# Side-chain swaps in an antibody Fv modelled against a DUF4911 protein

The target is a bacterial DUF4911 domain-containing protein.

Target sequence: MRLAFYTMQCEKLTLKIERREISYVRNTLESYDGMALVHTIDSATALIQVYVAPGCRDMVYSILESLRREGVSIFLTAEAKN

Starting Fv, with the heavy chain (HC) and light chain (LC) each numbered sequentially: VH: EVKLHQSGAELVNPGASVKISCKAPGYDIEFDEMEWVKQRPGHGLEWIGEIIIWKRKTNYNEKFKDKATFTADTSSNTAYMQLSSLTSDDSAVYYCAKGPVRYWGQGTTVTVSS VL: DIELTQSPSSMYASLGERVTITCKASQDISKKLNWFQQKPGKSPKTLIYHATRLQDGVPSRFSGSGSGQDYSLIISSLEFEDMGIYYCLQYDSNPYTFGGGTKLELK

Computed backbone of the complex, before any changes:
């Protein structure tokens, strides 16, 4: 119920990160209660999806920015427009 | 591998303006902080400033705040730097970089004619 | 502004030698420092980010160390392709600043 609700109403970010950083990024984002959920798409290619709760976009972006400044490699993948 | 692609070399008259583009194929720049850097022979590397695209916020090095203007167009996935009121001191190679300052464009040479 | 002082400004070294280049910051920068190599006519190439992290595709003979104000780039065994100019950059505080560079030449 809660996960399905999240995925229906949330902004979805597709991130490429280094495989060794996936657990750290997930744990950091999910430590904020109700802010985001992380789903690993493909651990071999280091793709994750982040489902961002309504109103939490700026907080998620700020955390990801802070992680990059600590040396975590994080890239928002380009998706097809339209 | 992350590749930043910049627009080509410019030969311009004093007093004119030039606009340099920077793209990150395969990656959405909305989430990026895009840095701009100047390099002249004998002057090393100088940070011009950055645009934090998702905040729509710019931070300029005080030295360049009246020279450079940063913009971004997320629909074309392109960041821009405009240099205004060009003089011979503006002749340099200009780089975009991201990550912070970890992935570099190939550089754009601007030559201001004498 | 945070000043970065690189040492040496230039040096000669032989193939196979261990090379150390230093970068001293005017204040604590909390490991927010990158190292670049630049060859003539090319853009800078990142070797080390966040003081100690090796960039993908960079040979393991390159390493970075340091904390606080004192940072080093180390090439464990110099190779012919390592010729060029090396720079450090701090991104702890605006404006971000670069070191003056170290020109590395092979004997």
């Amino acid at each position: 119920m809660r996960l399905a609700f999240y995925t229906m109403q949330c902004e979805k970010l597709t991130l490429k990160i280094e495989r060794r950083e996936i657990s750290y990024v997930r744990n950091t984002l999910e430590s904020y209660d109700g802010m985001a959920l992380v789903h690993t798409i493909d651990s071999a290619t280091a793709l994750i999806q982040v489902y961002v709760a309504p109103g939490c976009r700026d907080m998620v972006y700020s955390i990801l920015e802070s992680l990059r400044r600590e040396g975590v490699s994080i890239f928002l993948t380009a998706e097809a427009k339209n | 591998e992350v590749k930043l692609h910049q627009s080509g070399a410019e030969l311009v008259n004093p007093g004119a303006s030039v606009k340099i583009s920077c793209k990150a194929p395969g990656y959405d720049i909305e989430f990026d902080e895009m840095e701009w850097v100047k390099q002249r022979p004998g002057h090393g590397l100088e940070w011009i400033g950055e645009i934090i695209i998702w905040k729509r916020k710019t931070n300029y090095n005080e030295k360049f705040k009246d020279k450079a203007t940063f913009t971004a167009d997320t629909s074309s996935n392109t960041a821009y730097m405009q240099l205004s009121s060009l003089t011979s001191d503006d002749s340099a190679v200009y780089y975009c970089a991201k990550g912070p300052v970890r992935y570099w464009g190939q550089g754009t040479t601007v030559t201001v004619s004498s | 502004d945070i000043e970065l002082t690189q040492s040496p400004s230039s040096m000669y070294a032989s193939l196979g030698e261990r090379v150390t280049i230093t970068c001293k910051a005017s204040q604590d920068i909390s490991k927010k420092l990158n190292w670049f190599q630049q060859k003539p006519g090319k853009s800078p190439k990142t070797l080390i980010y966040h003081a100690t992290r090796l960039q993908d595709g960079v040979p393991s003979r390159f390493s970075g160390s340091g904390s606080g104000q004192d940072y080093s780039l180390i090439i464990s065994s110099l190779e012919f392709e390592d010729m060029g100019i090396y720079y450090c950059l701090q991104y702890d505080s605006n404006p971000y600043t670069f070191g003056g560079g170290t020109k590395l030449e092979l004997k």

All structures and effects described here come from computation, and none has been measured experimentally.

## Trial 1: LC R53W

The starting Fv is the first template, the best design so far against which a trial is judged. Its LC Arg53, in CDR-L2, forms a salt bridge with target Glu21, packs against target Gly71 and hydrogen-bonds to that residue's backbone. The swap to tryptophan is predicted to be strongly deleterious and is dropped. Only the Gly71 packing survives, and LC His50 loses its packing against target Glu70 and Gly71. Salt bridges gained elsewhere do not compensate, perhaps because the rigid indole fits poorly here.

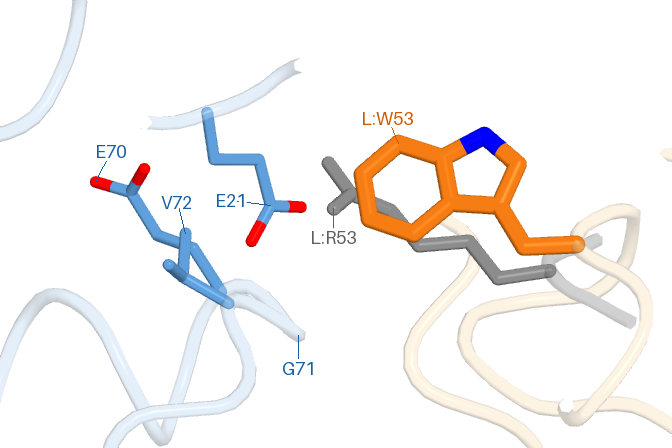
LC R53W beside target Glu21, Glu70 and Gly71, with the old side chain gray, the new one orange and target residues blue. Only one of the repeated predictions is pictured each time, with dashes for its possible hydrogen bonds; some don't hold up in repeat predictions, and the text doesn't count them.

## Trial 2: LC Y49V

Framework residue LC Tyr49 hydrogen-bonds to target Arg20 and rests against target Gly71. Valine comes out ahead in the prediction and enters the template. It only grazes Gly71, but HC Arg102 now bonds to the Gly71 backbone and packs against target Ser73, while HC Tyr103 takes over the hydrogen bond to Ser73. The smaller side chain may let CDR-H3 settle against this target loop.

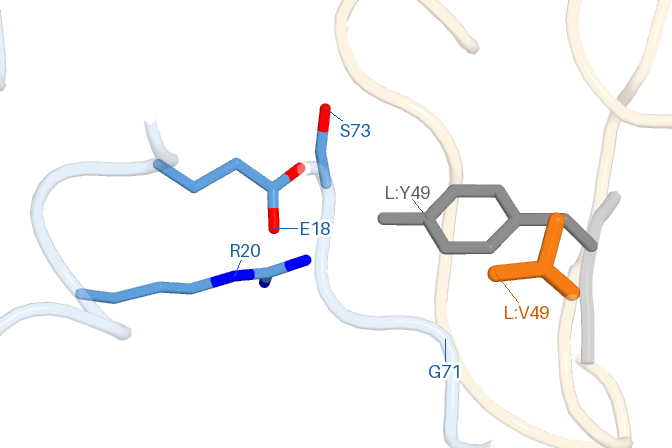
LC Y49V near target Arg20, Gly71 and Ser73.

## Trial 3: HC P100T

HC Pro100, in CDR-H3, lies in faint contact with target Arg68 and Arg69. The calculation disfavors threonine, so proline stays. Threonine hydrogen-bonds to Arg69, but the LC Tyr91 backbone loses its bond to that arginine, and HC Lys98 leaves target Phe75. Proline's restricted backbone may help hold the loop in a useful shape.

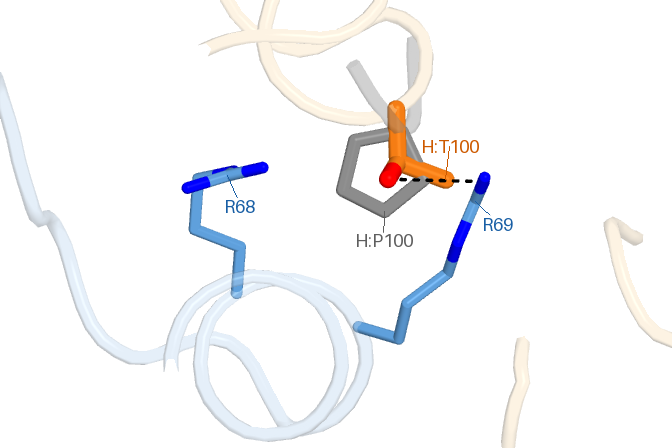
HC P100T with target Arg68 and Arg69.

## Trial 4: LC R53Q

Besides engaging target Glu21 and Gly71, LC Arg53 now sits near the like charge of target Arg20. Glutamine is predicted to be neutral, leaving the template unchanged. It packs against Gly71 and hydrogen-bonds to the backbone of target Glu70. The Glu21 salt bridge thus appears dispensable, possibly because the new bond and relief of the repulsion offset its loss.

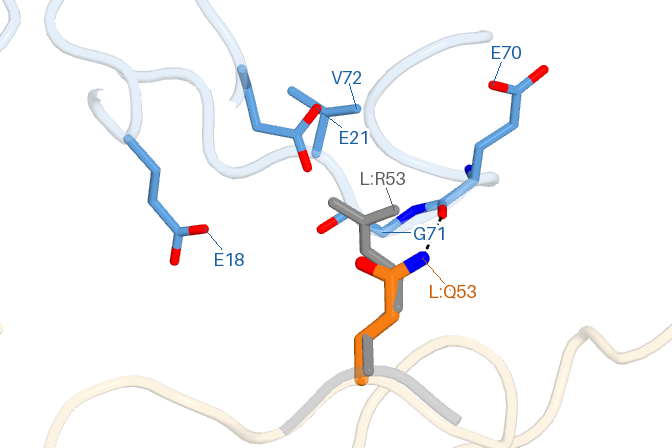
LC R53Q among target Glu21, Glu70 and Gly71.

## Trial 5: LC Y91H

LC Tyr91, in CDR-L3, packs against target Arg69, with hydrogen bonds involving each residue's backbone. Histidine comes out behind in the prediction and is discarded. It keeps the packing without the bonds, while LC His50 shifts its own bond from the backbone of target Glu70 to that of Arg69. The shorter ring probably cannot reproduce tyrosine's hold on the arginine.

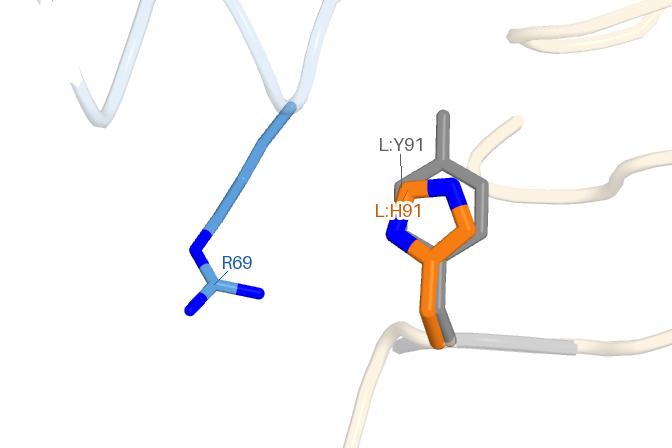
LC Y91H next to target Arg69.

## Trial 6: HC P100E

Glutamate replaces HC Pro100, which brushes target Arg68 and Arg69. The swap is predicted to destabilize the complex and is not kept. Glutamate packs against Arg69 and forms a salt bridge with it, while HC Glu33 loses its packing against target Glu65. As with threonine, an added polar contact seems worth less than proline's influence on the loop.

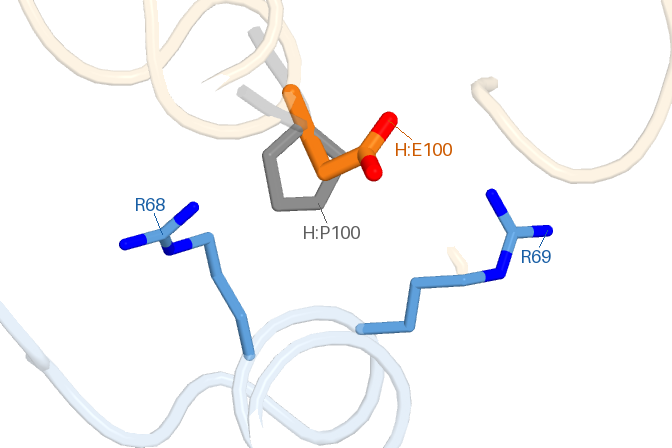
HC P100E facing target Arg68 and Arg69.

## Trial 7: LC H50G

LC His50, in CDR-L2, packs against target Glu70 and hydrogen-bonds to its backbone. Removing the side chain is neutral in the calculation, and the template stands. Glycine scarcely reaches Glu70, but contacts appear elsewhere that may compensate: HC Tyr27 with target Lys16, HC Lys98 with the target Ile74 backbone, and LC Lys32 with target Arg69.

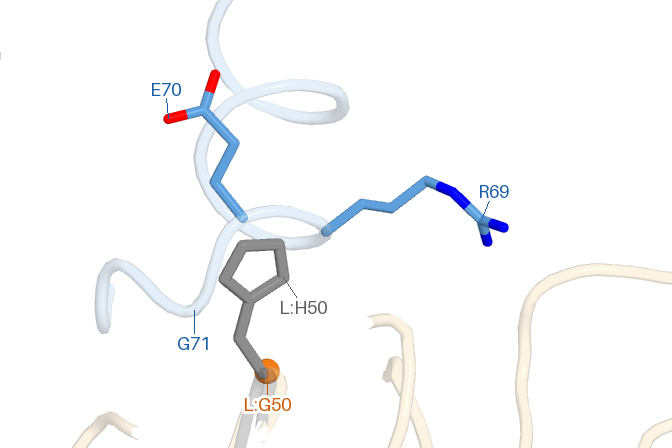
LC H50G near target Arg69, Glu70 and Gly71.

## Trial 8: HC E33S/R102Y and LC R53F

HC Glu33, in CDR-H1, forms a salt bridge with target Arg68 while pressing against the like-charged target Glu65. HC Arg102 contacts target Gly71 and Ser73, and LC Arg53 engages Glu21 and Gly71. The combination is disfavored by the calculation and set aside. HC Ser33 hardly reaches Arg68, HC Tyr102 bonds to the Arg68 backbone and packs against Gly71, and LC Phe53 keeps only Gly71 packing. An aromatic at LC 53 recalls trial 1, but no single swap can be blamed.

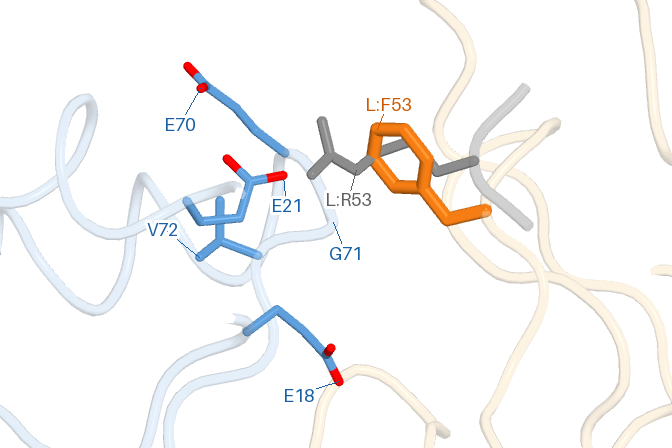
LC R53F with target Glu21, Glu70 and Gly71.

## Trial 9: HC W54Q and LC R53I/Y96W

HC Trp54, in CDR-H2, lies across Asp58, Tyr61 and Ser62 of a target helix. LC Arg53 engages target Glu21 and Gly71, and LC Tyr96, in CDR-L3, hydrogen-bonds to target Arg69. Together the swaps are predicted to be deleterious, and none is retained. HC Gln54 touches only Tyr61, LC Ile53 only Gly71, and LC Trp96 packs against Arg69 without bonding. The LC Tyr91 backbone also loses its bond to Arg69. Reduced helix coverage and lost polar contacts could both contribute.

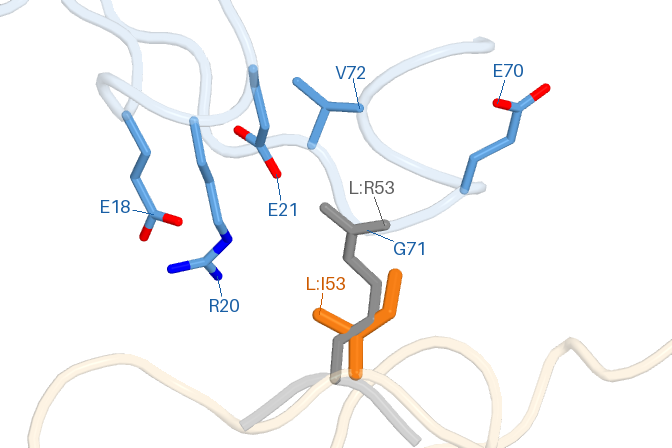
LC R53I near target Arg20, Glu21 and Gly71.

## Trial 10: HC Y27R/K98Y and LC Y96A

HC Tyr27 (CDR-H1) and Lys98 (CDR-H3) both pack against target Phe75, the lysine also lying near the positive target Arg68. LC Tyr96 hydrogen-bonds to target Arg69. The set comes out level in the prediction and is not adopted. HC Arg27 and Tyr98 preserve the Phe75 packing, while LC Ala96 makes no lasting contact. Removing the repulsion may balance the lost bond, although the effects cannot be separated.

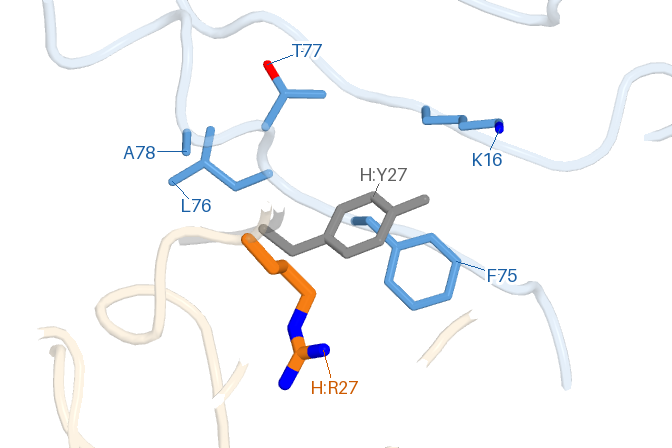
HC Y27R beside target Lys16, Phe75 and Leu76.

## Trial 11: HC E33G/Y103W and LC R53L

HC Glu33 contacts target Glu65 and Arg68, and LC Arg53 contacts target Glu21 and Gly71. HC Tyr103, in CDR-H3, bonds to target Ser73 and packs against Phe75. The calculation finds these swaps neutral overall, so the template holds. HC Gly33 loses steady contact, HC Trp103 packs against Ser73 and Phe75, and LC Leu53 against Gly71. Both glutamate and arginine trade away a salt bridge along with a repulsion, which may explain the balance.

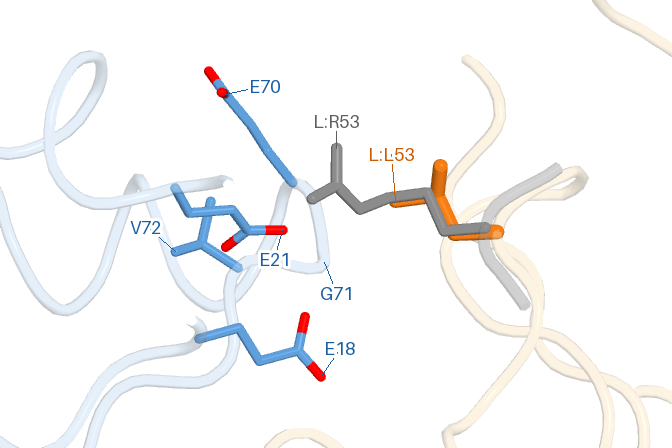
LC R53L among target Glu21, Glu70 and Gly71.

## Trial 12: HC F31D

HC Phe31, in CDR-H1, packs among target Tyr61, Leu64, Arg68, Ile74 and Leu76, and its backbone hydrogen-bonds to Arg68. Aspartate is predicted to be beneficial and joins the template. It keeps the backbone bond and the Tyr61 and Leu76 packing, and adds a salt bridge with Arg68. HC Glu30 also comes to rest against Tyr61. Although the site looks largely hydrophobic, pairing with the arginine apparently outweighs the ring's broader contact.

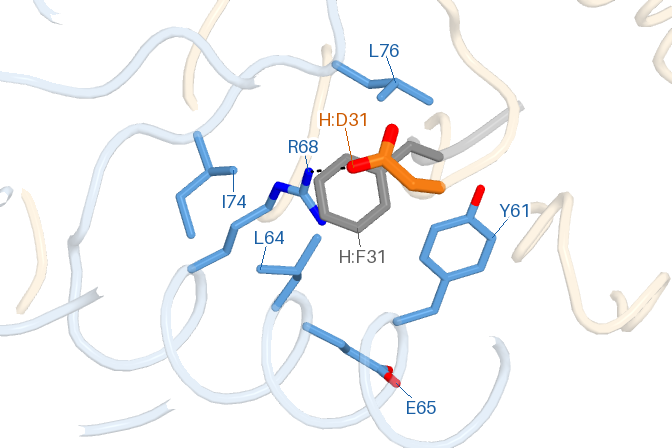
HC F31D surrounded by target Tyr61, Leu64, Arg68, Ile74 and Leu76.

## Trial 13: HC D32F

The neighboring HC Asp32 packs against target Arg68 and forms a salt bridge with it. Phenylalanine is predicted to be neutral, and aspartate remains. The ring packs against target Phe75 instead, and HC Asp31 gains a bond to the target Leu76 backbone. With Asp31 already paired to Arg68, aromatic packing may be an even trade for the charge.

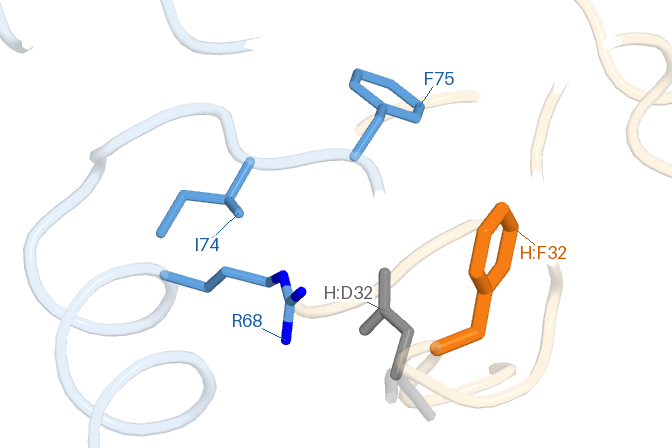
HC D32F with target Arg68, Ile74 and Phe75.

## Trial 14: LC D92R

LC Asp92, in CDR-L3, makes only glancing contact with target Arg69. Reversing its charge has no clear effect in the calculation, and the swap is not carried forward. Arginine is equally marginal, suggesting that this position is too peripheral for charge to matter much.

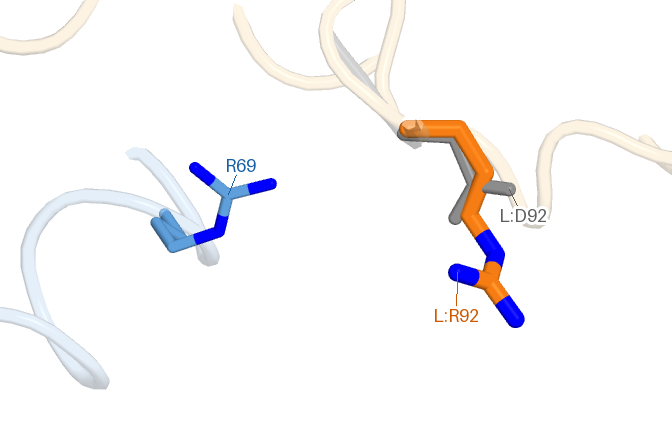
LC D92R near target Arg69.

## Trial 15: HC G26W/D28H/E33T

In CDR-H1, HC Gly26 and Asp28 form backbone-to-backbone hydrogen bonds with target Ala78 and Leu76, respectively, and Asp28 also packs against Leu76. HC Glu33 now merely sits near the like-charged target Glu65. These swaps are predicted to stabilize the complex, and all enter the template. HC Trp26 gives up the Ala78 bond but packs against target Lys16 and Phe75. HC His28 keeps the Leu76 contacts and adds packing against Ala78, while HC Thr33 just skims Glu65. HC Glu30 loses its salt bridge with target Arg57, but now bonds to Tyr61 and packs against Leu76. Broader packing and less repulsion are plausible causes, though no swap is tested alone.

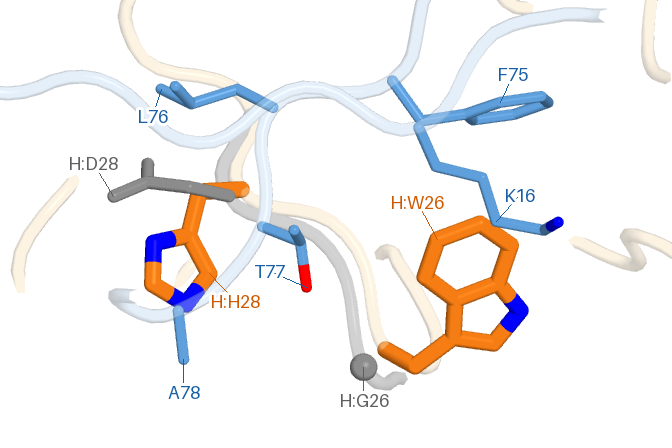
HC G26W/D28H alongside target Lys16, Phe75, Leu76 and Ala78.

## The resulting design

The best design carries HC G26W/D28H/F31D/E33T and LC Y49V. It comes out far ahead of the starting Fv in the prediction, with a confidently modelled interface.

Final sequence: VH: EVKLHQSGAELVNPGASVKISCKAPWYHIEDDTMEWVKQRPGHGLEWIGEIIIWKRKTNYNEKFKDKATFTADTSSNTAYMQLSSLTSDDSAVYYCAKGPVRYWGQGTTVTVSS VL: DIELTQSPSSMYASLGERVTITCKASQDISKKLNWFQQKPGKSPKTLIVHATRLQDGVPSRFSGSGSGQDYSLIISSLEFEDMGIYYCLQYDSNPYTFGGGTKLELK

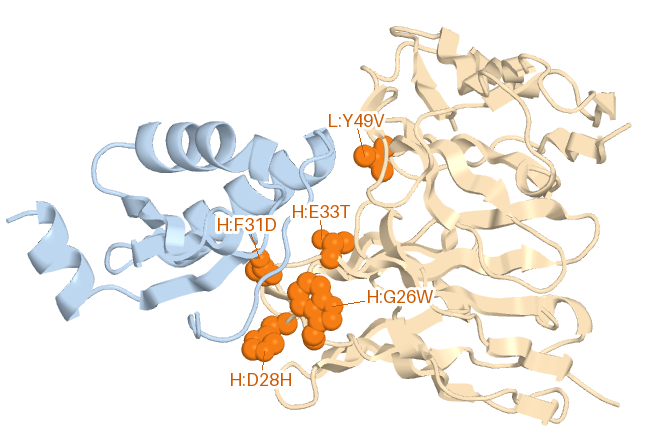
The whole final complex, with the target pale blue, the binder pale orange and side chains that differ from the start as orange spheres.

## What the predictions favor

On the target helix, the predictions favor acidic side chains around Arg68, especially aspartate at HC 31, while HC 32 also tolerates phenylalanine. Target Arg69 is best served by tyrosine at LC 91. HC Trp54 covers target Asp58, Tyr61 and Ser62, and an uncharged HC 33 avoids repelling Glu65, though neither is tested alone.

Along the target loop from Gly71 to Ala78, the favored pattern combines backbone hydrogen bonds, from HC 28, 98 and 102, with large side chains around Phe75, such as HC Trp26, Tyr27 and Tyr103. Near Gly71, the smaller valine is preferred to tyrosine at LC 49, and LC 53 accepts a flexible, polar arginine or glutamine.

The calculations argue against tryptophan at LC 53, histidine at LC 91, and exchanging HC Pro100 for threonine or glutamate, even though those exchanges add a polar contact with target Arg69.